Side-chain changes in a minibinder against a bacterial lipoprotein

The starting design is a 72-residue minibinder that lays its first and third helices against a bacterial lipoprotein.

Target sequence: MSKMNLRRAAPVIFAFLTFFALASCSQTGVKDASSLRGGETRPTLSPLNYTGVTALAYQAARDIPEVLDSLYCYCDCAKHSGHKSLLSCYVDEHAVHCDICIDEALMAYDLHRQGKDAVAIREAVDARFARASH

Starting design: PDYFSAMIRIMLYVRRNVKNPKQIEEAKERVREFIREVEENGEDDDETRFVIEMLRYFLDELDEKLKDADDQ

Predicted structure:
């Protein structure tokens, strides 16, 4: 008796659980790259004006602006109220004087070269820089 | 080997971890060793030349860092 009743109730409960699981898989798109974008649209400065790690950081901003626009700028942003994302550091010479901005861009460039998407890169950069080393 | 990615990782490691003059001199020697490896084993293409050029600029940046350490 209870076995038959449990079986009929179980299919209905499993259908709801399956629906929630499918909805959860669909929710992976909630954290897609577009939802991370800060919306910086101003052009970045040319890497040709710089050398070394600074040039490499501006090169990253030119090559993968959509990735850098998906990253938070962990420098002391109290001085830069117009920043929408890490990409905002590269529309002027702020990044020239910002070790954090450079290192975020370099890390993003390496990870992008490894084939990581913007969501994965954002998570890695946040893990590295959000707690200021630990 | 992806020398471009290795260059970035070297730069990030040194910039995070290398502080005092002894560490800076050690880092410079390791960067020189890596430049030699890229020169000897790298492909004859524009990306390899770019990697070597950037690493040479990085040595200059470490020299500037050494000057700052001497001012402490």

Binder helix 1 rests hydrophobic side chains on target Val53, Leu56, Leu106, Met107 and Tyr109, while its arginines pair with target Asp99, Asp103 and Asp110. Helix 3 covers target Thr51, Gly52, Val53 and Leu56. All structures and effects on binding here are computed, and none has been tested by experiment. Each design alters the parent sequence, the best binder sequence so far.

What does Met11Ile + Leu12Phe do in helix 1, where Met11 touches target Val53 and Leu12 touches target Asp103, Leu106 and Met107? Computed binding goes up, and both changes enter the parent sequence. Ile11 keeps Val53, Phe12 trades Leu106 for target Arg128 and Phe129, and binder Arg16 gains a salt bridge to Asp103. A closer fit may explain the gain, but neither change can be credited alone.

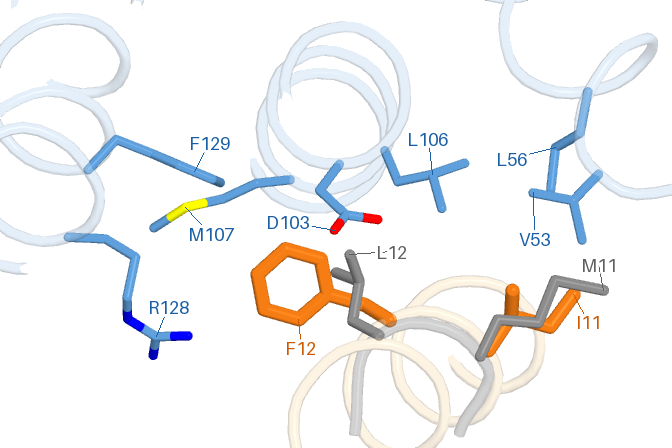
Met11Ile + Leu12Phe, with old side chains gray, new ones orange and target residues, including Val53, Met107 and Phe129, blue. These views use one predicted model apiece and draw its polar contacts as dashes; the text goes by what most predictions agree on, which may be fewer bonds.

Binder Arg15 pairs with target Asp99 and Asp103, Met54 covers target Gly52 and Leu56, and Glu61 hydrogen-bonds to the target's Val53 backbone. How does Arg15Lys + Met54Ser + Glu61Asp fare? It brings a large predicted loss. Asp61 keeps the hydrogen bond, but Lys15 misses Asp99 and Ser54 loses steady contact, so poorer charge pairing and packing may both contribute.

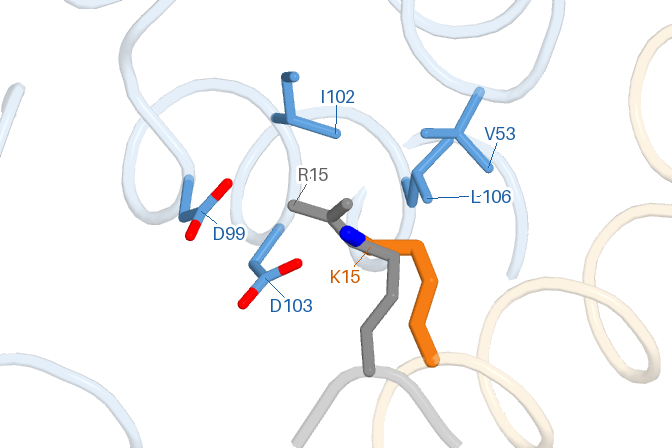
Arg15Lys beside target Asp99, Asp103 and Leu106.

What follows from Arg9Lys + Glu47Val + Glu61Asp, given that the old residues bond to target Asp110, Arg113 and the Val53 backbone, respectively? Computed binding goes down sharply. Lys9 still pairs with Asp110, but Val47 cannot form a salt bridge and Asp61 only grazes Val53. The lost polar links on helix 3 are a plausible cause.

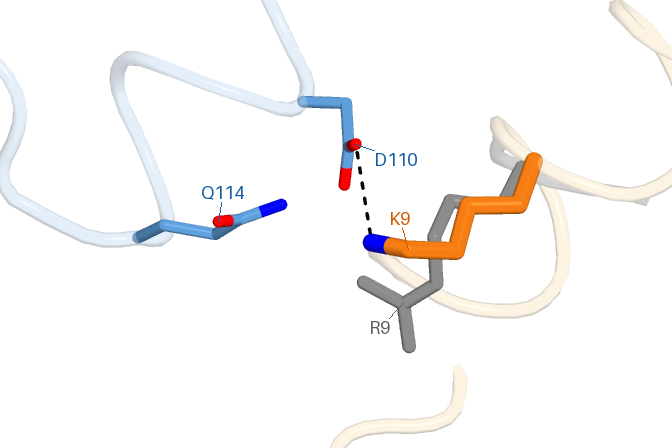
Arg9Lys with target Asp110 and Gln114.

Binder Tyr57, in helix 3, lies on target Thr51 and Gly52, while binder Lys22 and Asp70 make no lasting contact. What comes of Lys22Glu + Tyr57Ile + Asp70Glu? The design is predicted to bind more tightly and becomes the parent sequence. Ile57 touches only Gly52, and neither glutamate engages the target. These contacts do not explain the gain.

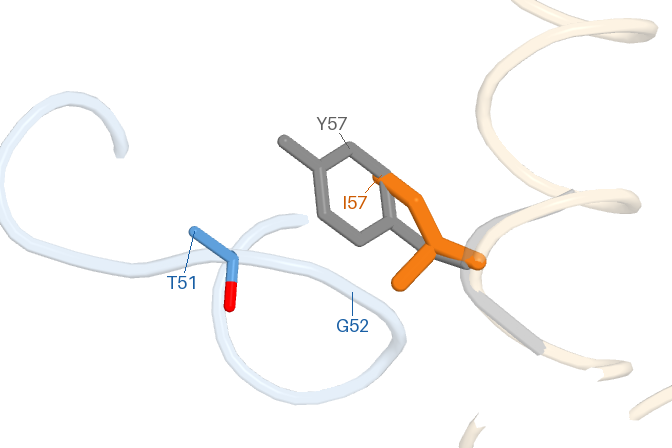
Tyr57Ile against target Thr51 and Gly52.

How does Ser5Glu + Ile11Phe compare, when Ser5 hydrogen-bonds to target Asp110 and Ile11 sits on target Val53? The predicted loss is large. Glu5 bonds to target Gln114 but puts negative charge beside Asp110. Phe11 spreads onto target Leu56, which binder Phe50 no longer touches. Repulsion, crowding or both could be responsible.

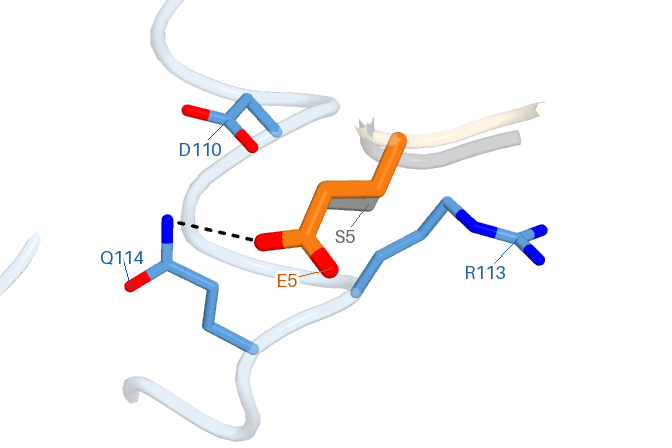
Ser5Glu among target Asp110, Arg113 and Gln114.

Binder Phe12 meets target Asp103, Met107, Arg128 and Phe129, and binder Arg15 bridges target Asp99 and Asp103. What happens with Phe12Trp + Arg15Ile? Computed binding falls steeply. Trp12 hydrogen-bonds to Asp103 but leaves Arg128 and Phe129. Ile15 hardly reaches the target, and binder Arg16 loses its salt bridge too, probably leaving the acidic patch short of partners.

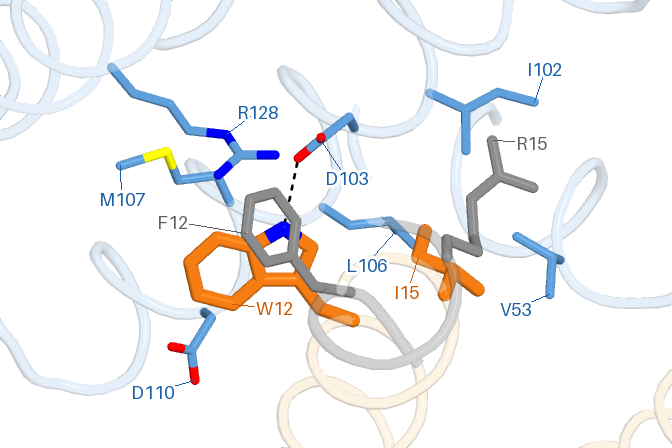
Phe12Trp + Arg15Ile near target Ile102, Asp103, Leu106 and Met107.

What is the effect of Arg9Leu + Ile57Ala + Glu61Ile, at positions that respectively meet target Asp110, Gly52 and the Val53 backbone? The design is predicted to bind far more weakly. It has no reliable modeled placement, so its contacts are unknown, though the new side chains could supply neither the old salt bridge nor the hydrogen bond.

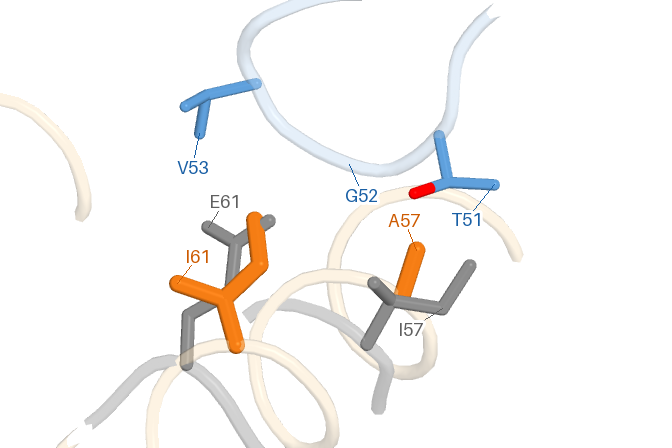
Ile57Ala + Glu61Ile with target Thr51, Gly52 and Val53.

Binder Arg9 pairs with target Asp110, and binder Arg16 with target Asp103, close to the target's positive Arg128. Where does Arg9Ile + Arg16Lys lead? It leads to a large predicted loss, with the binder's position left uncertain. Removing one positive side chain and shortening the other may loosen helix 1 from the aspartates.

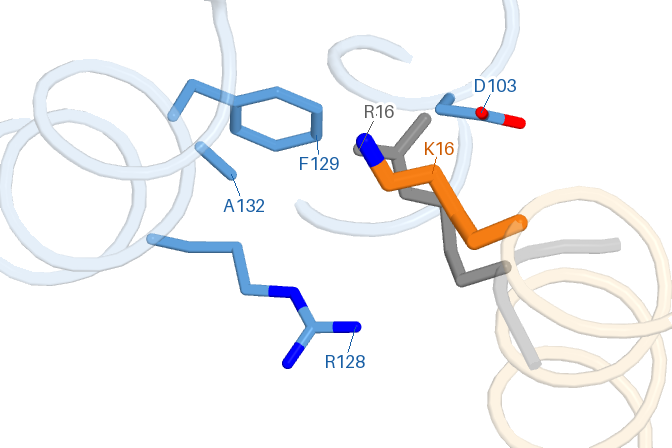
Arg16Lys near target Asp103 and Arg128.

What about Phe12Leu + Asn20Thr, which replaces the ring touching target Arg128 and Phe129, along with a binder loop residue that has no steady contact? Computed binding is about the same, and the parent sequence stays. Leu12 contacts target Asp103, Leu106 and Met107, while binder Arg16 loses its salt bridge. Neither the ring nor that bridge appears essential in this setting.

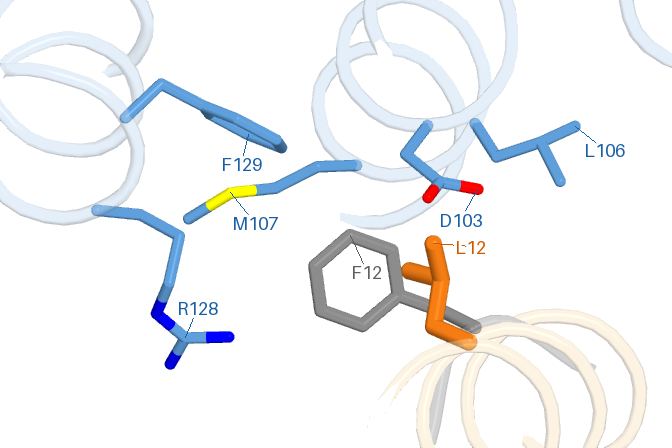
Phe12Leu among target Leu106, Met107, Arg128 and Phe129.

How does Arg9Thr + Arg16His turn out, replacing the arginines paired with target Asp110 and Asp103? Computed binding drops a long way. Thr9 has no stable contact, and His16 touches Asp103 without a salt bridge. Threonine is neutral and histidine mostly so, which likely suits this acidic surface poorly.

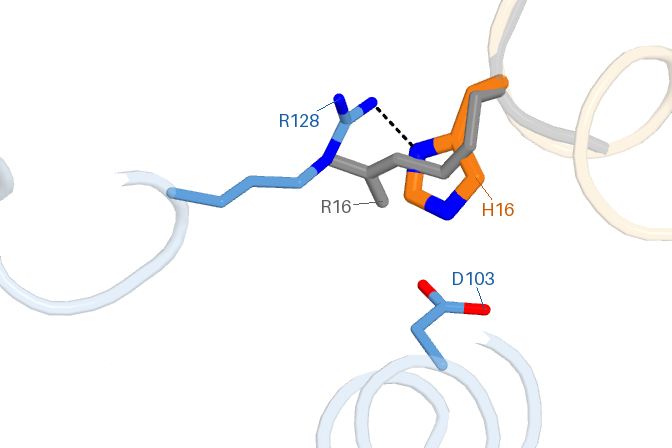
Arg16His by target Asp103 and Arg128, with the old binder laid onto the new pose.

Binder Met7 rests on target Leu56, and binder Arg16 pairs with target Asp103. What does Met7Ser + Arg16Tyr bring? A large predicted loss results. Ser7 loses hold of Leu56, Tyr16 offers Asp103 a hydrogen bond in place of a salt bridge, and binder Arg15 and Phe58 leave target Val53. Thinner hydrophobic packing and the missing charge may both matter.

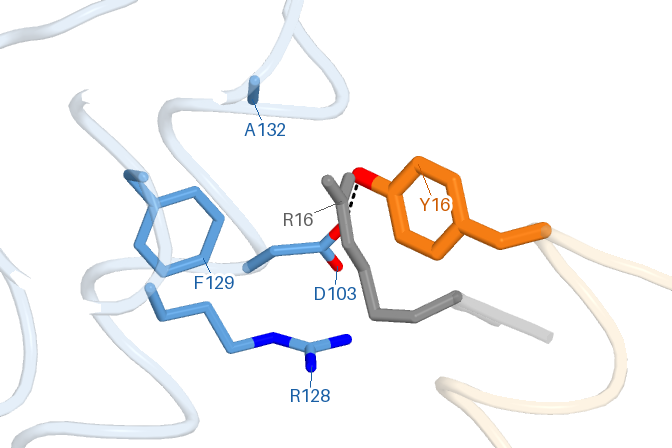
Arg16Tyr with target Asp103, Arg128 and Phe129.

What results from Phe4Leu + Met7Phe + Phe12Met, where Phe4 lies on target Tyr109 and Arg113, Met7 on target Leu56, and Phe12 reaches target Arg128 and Phe129? Much weaker binding is predicted. Phe7 keeps Leu56, but Leu4 loses Tyr109 and Met12 settles on target Leu106, Met107 and Asp110. Lost aromatic packing at position 4 may contribute, though the design does not isolate it.

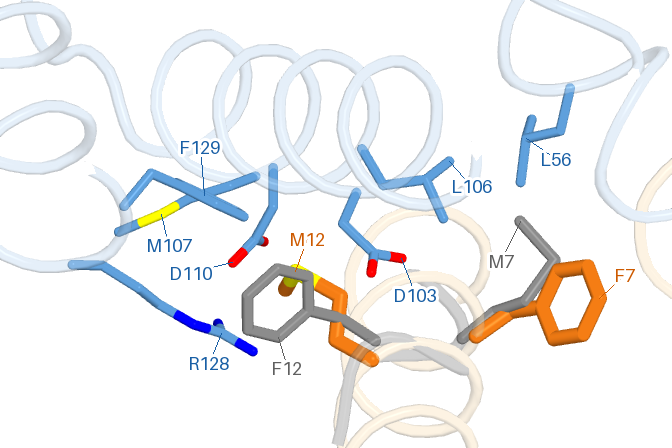
Met7Phe + Phe12Met beside target Leu56, Leu106, Met107 and Asp110.

Binder Ser5, Met7 and Arg16 engage target Asp110, Leu56 and Asp103, respectively. Which way does Ser5Gly + Met7Ile + Arg16Lys go? Computed binding goes far down. The hydrogen bond, the packing and the salt bridge at these positions all disappear, while Lys16 stays near target Arg128. Glycine may also destabilize the helix.

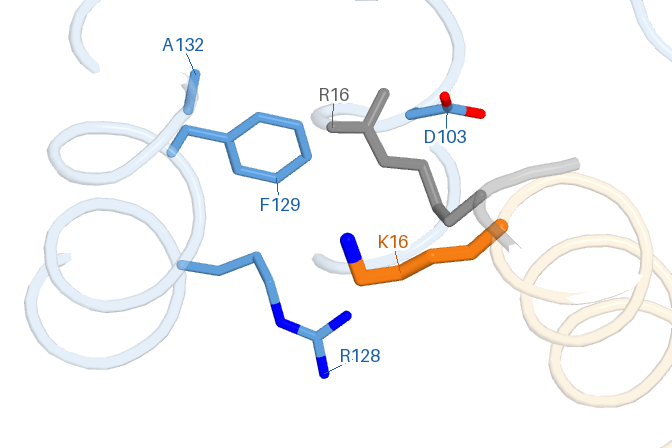
Arg16Lys alongside target Asp103, Arg128 and Ala132.

Binder Met7 and Phe50 both lean on target Leu56, so what does Met7Glu + Phe50Leu do? The predicted loss is large, and no dependable arrangement of the complex emerges. A charge beside Leu56, with less hydrophobic cover around it, is plausibly unfavorable.

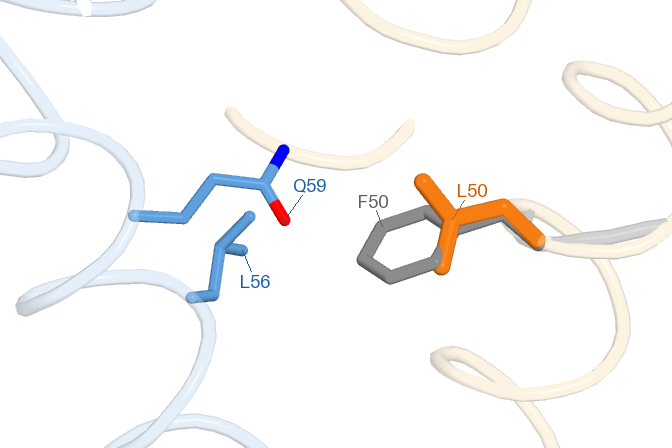
Phe50Leu near target Leu56 and Gln59, with the variant laid onto the earlier design's pose.

How does Phe12Ile + Phe50Leu fare, replacing the rings that reach target Phe129 and Leu56, respectively? The design is predicted to bind more weakly. Ile12 touches target Leu106 and Met107, while neither Leu50 nor binder Met7 holds Leu56. Uncovering that leucine is a likely cost, although isoleucine at position 12 may share the blame.

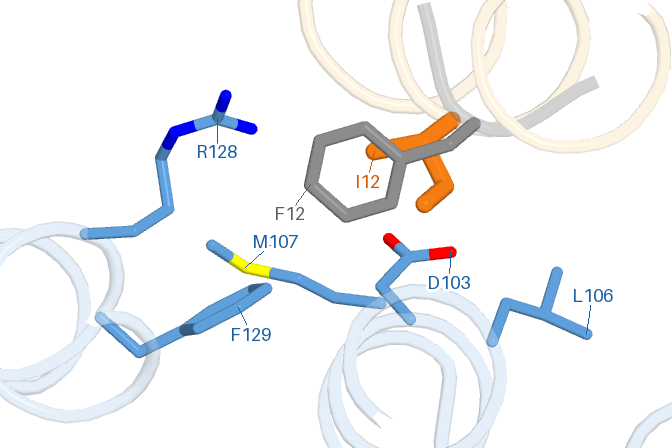
Phe12Ile among target Leu106, Met107 and Phe129.

Binder Arg15 pairs with target Asp99 and Asp103, and binder Met54 lies over target Gly52 and Leu56. What happens with Arg15Ile + Met54Phe? Computed binding goes down greatly, and the complex is too uncertain to assign contacts. Losing the arginine's salt bridges would fit the other replacements at position 15, though each came with further changes.

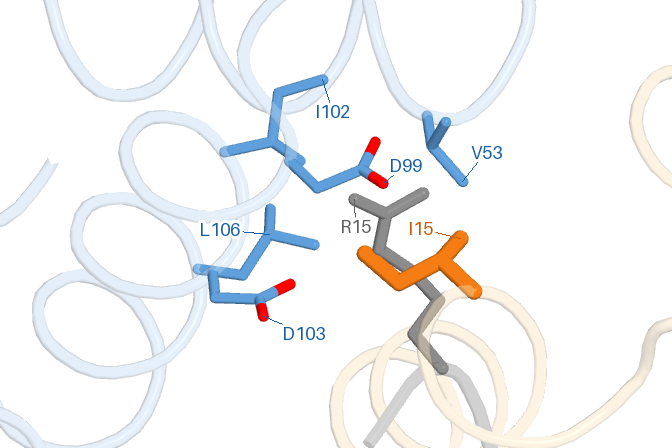
Arg15Ile with target Val53, Asp99 and Asp103.

The best design carries Met11Ile + Leu12Phe + Lys22Glu + Tyr57Ile + Asp70Glu. Its interface is modeled with confidence, and it is predicted to bind far more tightly than the start.

Final sequence: PDYFSAMIRIIFYVRRNVKNPEQIEEAKERVREFIREVEENGEDDDETRFVIEMLRIFLDELDEKLKDAEDQ

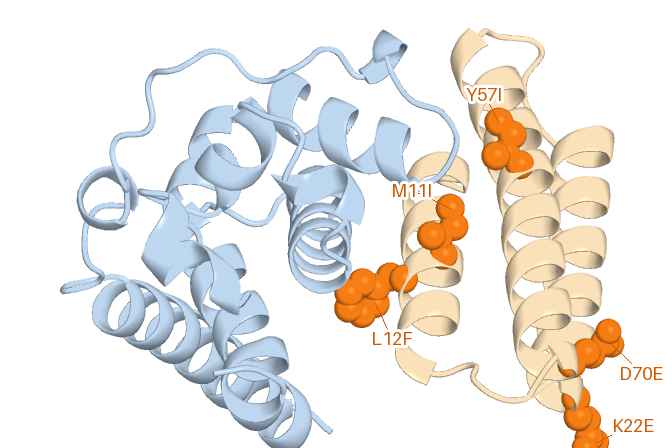
The final complex, with the target pale blue, the binder pale orange and side chains that differ from the start as orange spheres.

The predictions favor a binder whose first helix faces target Asp99, Asp103 and Asp110 with arginines at positions 9, 15 and 16, supported by a small hydrogen-bonding serine at 5. On helix 3, they favor glutamates at 47 and 61, long enough to reach target Arg113 and the Val53 backbone.

They also favor hydrophobic cover: binder Phe4 on target Tyr109, binder Met7, Phe50 and Met54 around target Leu56, and binder Ile11, Ile57 and Phe58 over target Gly52 and Val53. Binder position 12 appears to accept phenylalanine or leucine. Because the changes came in groups, these preferences are inferences, but the predictions argue against removing the arginines, placing an acid beside target Asp110, or putting small or charged side chains around target Leu56.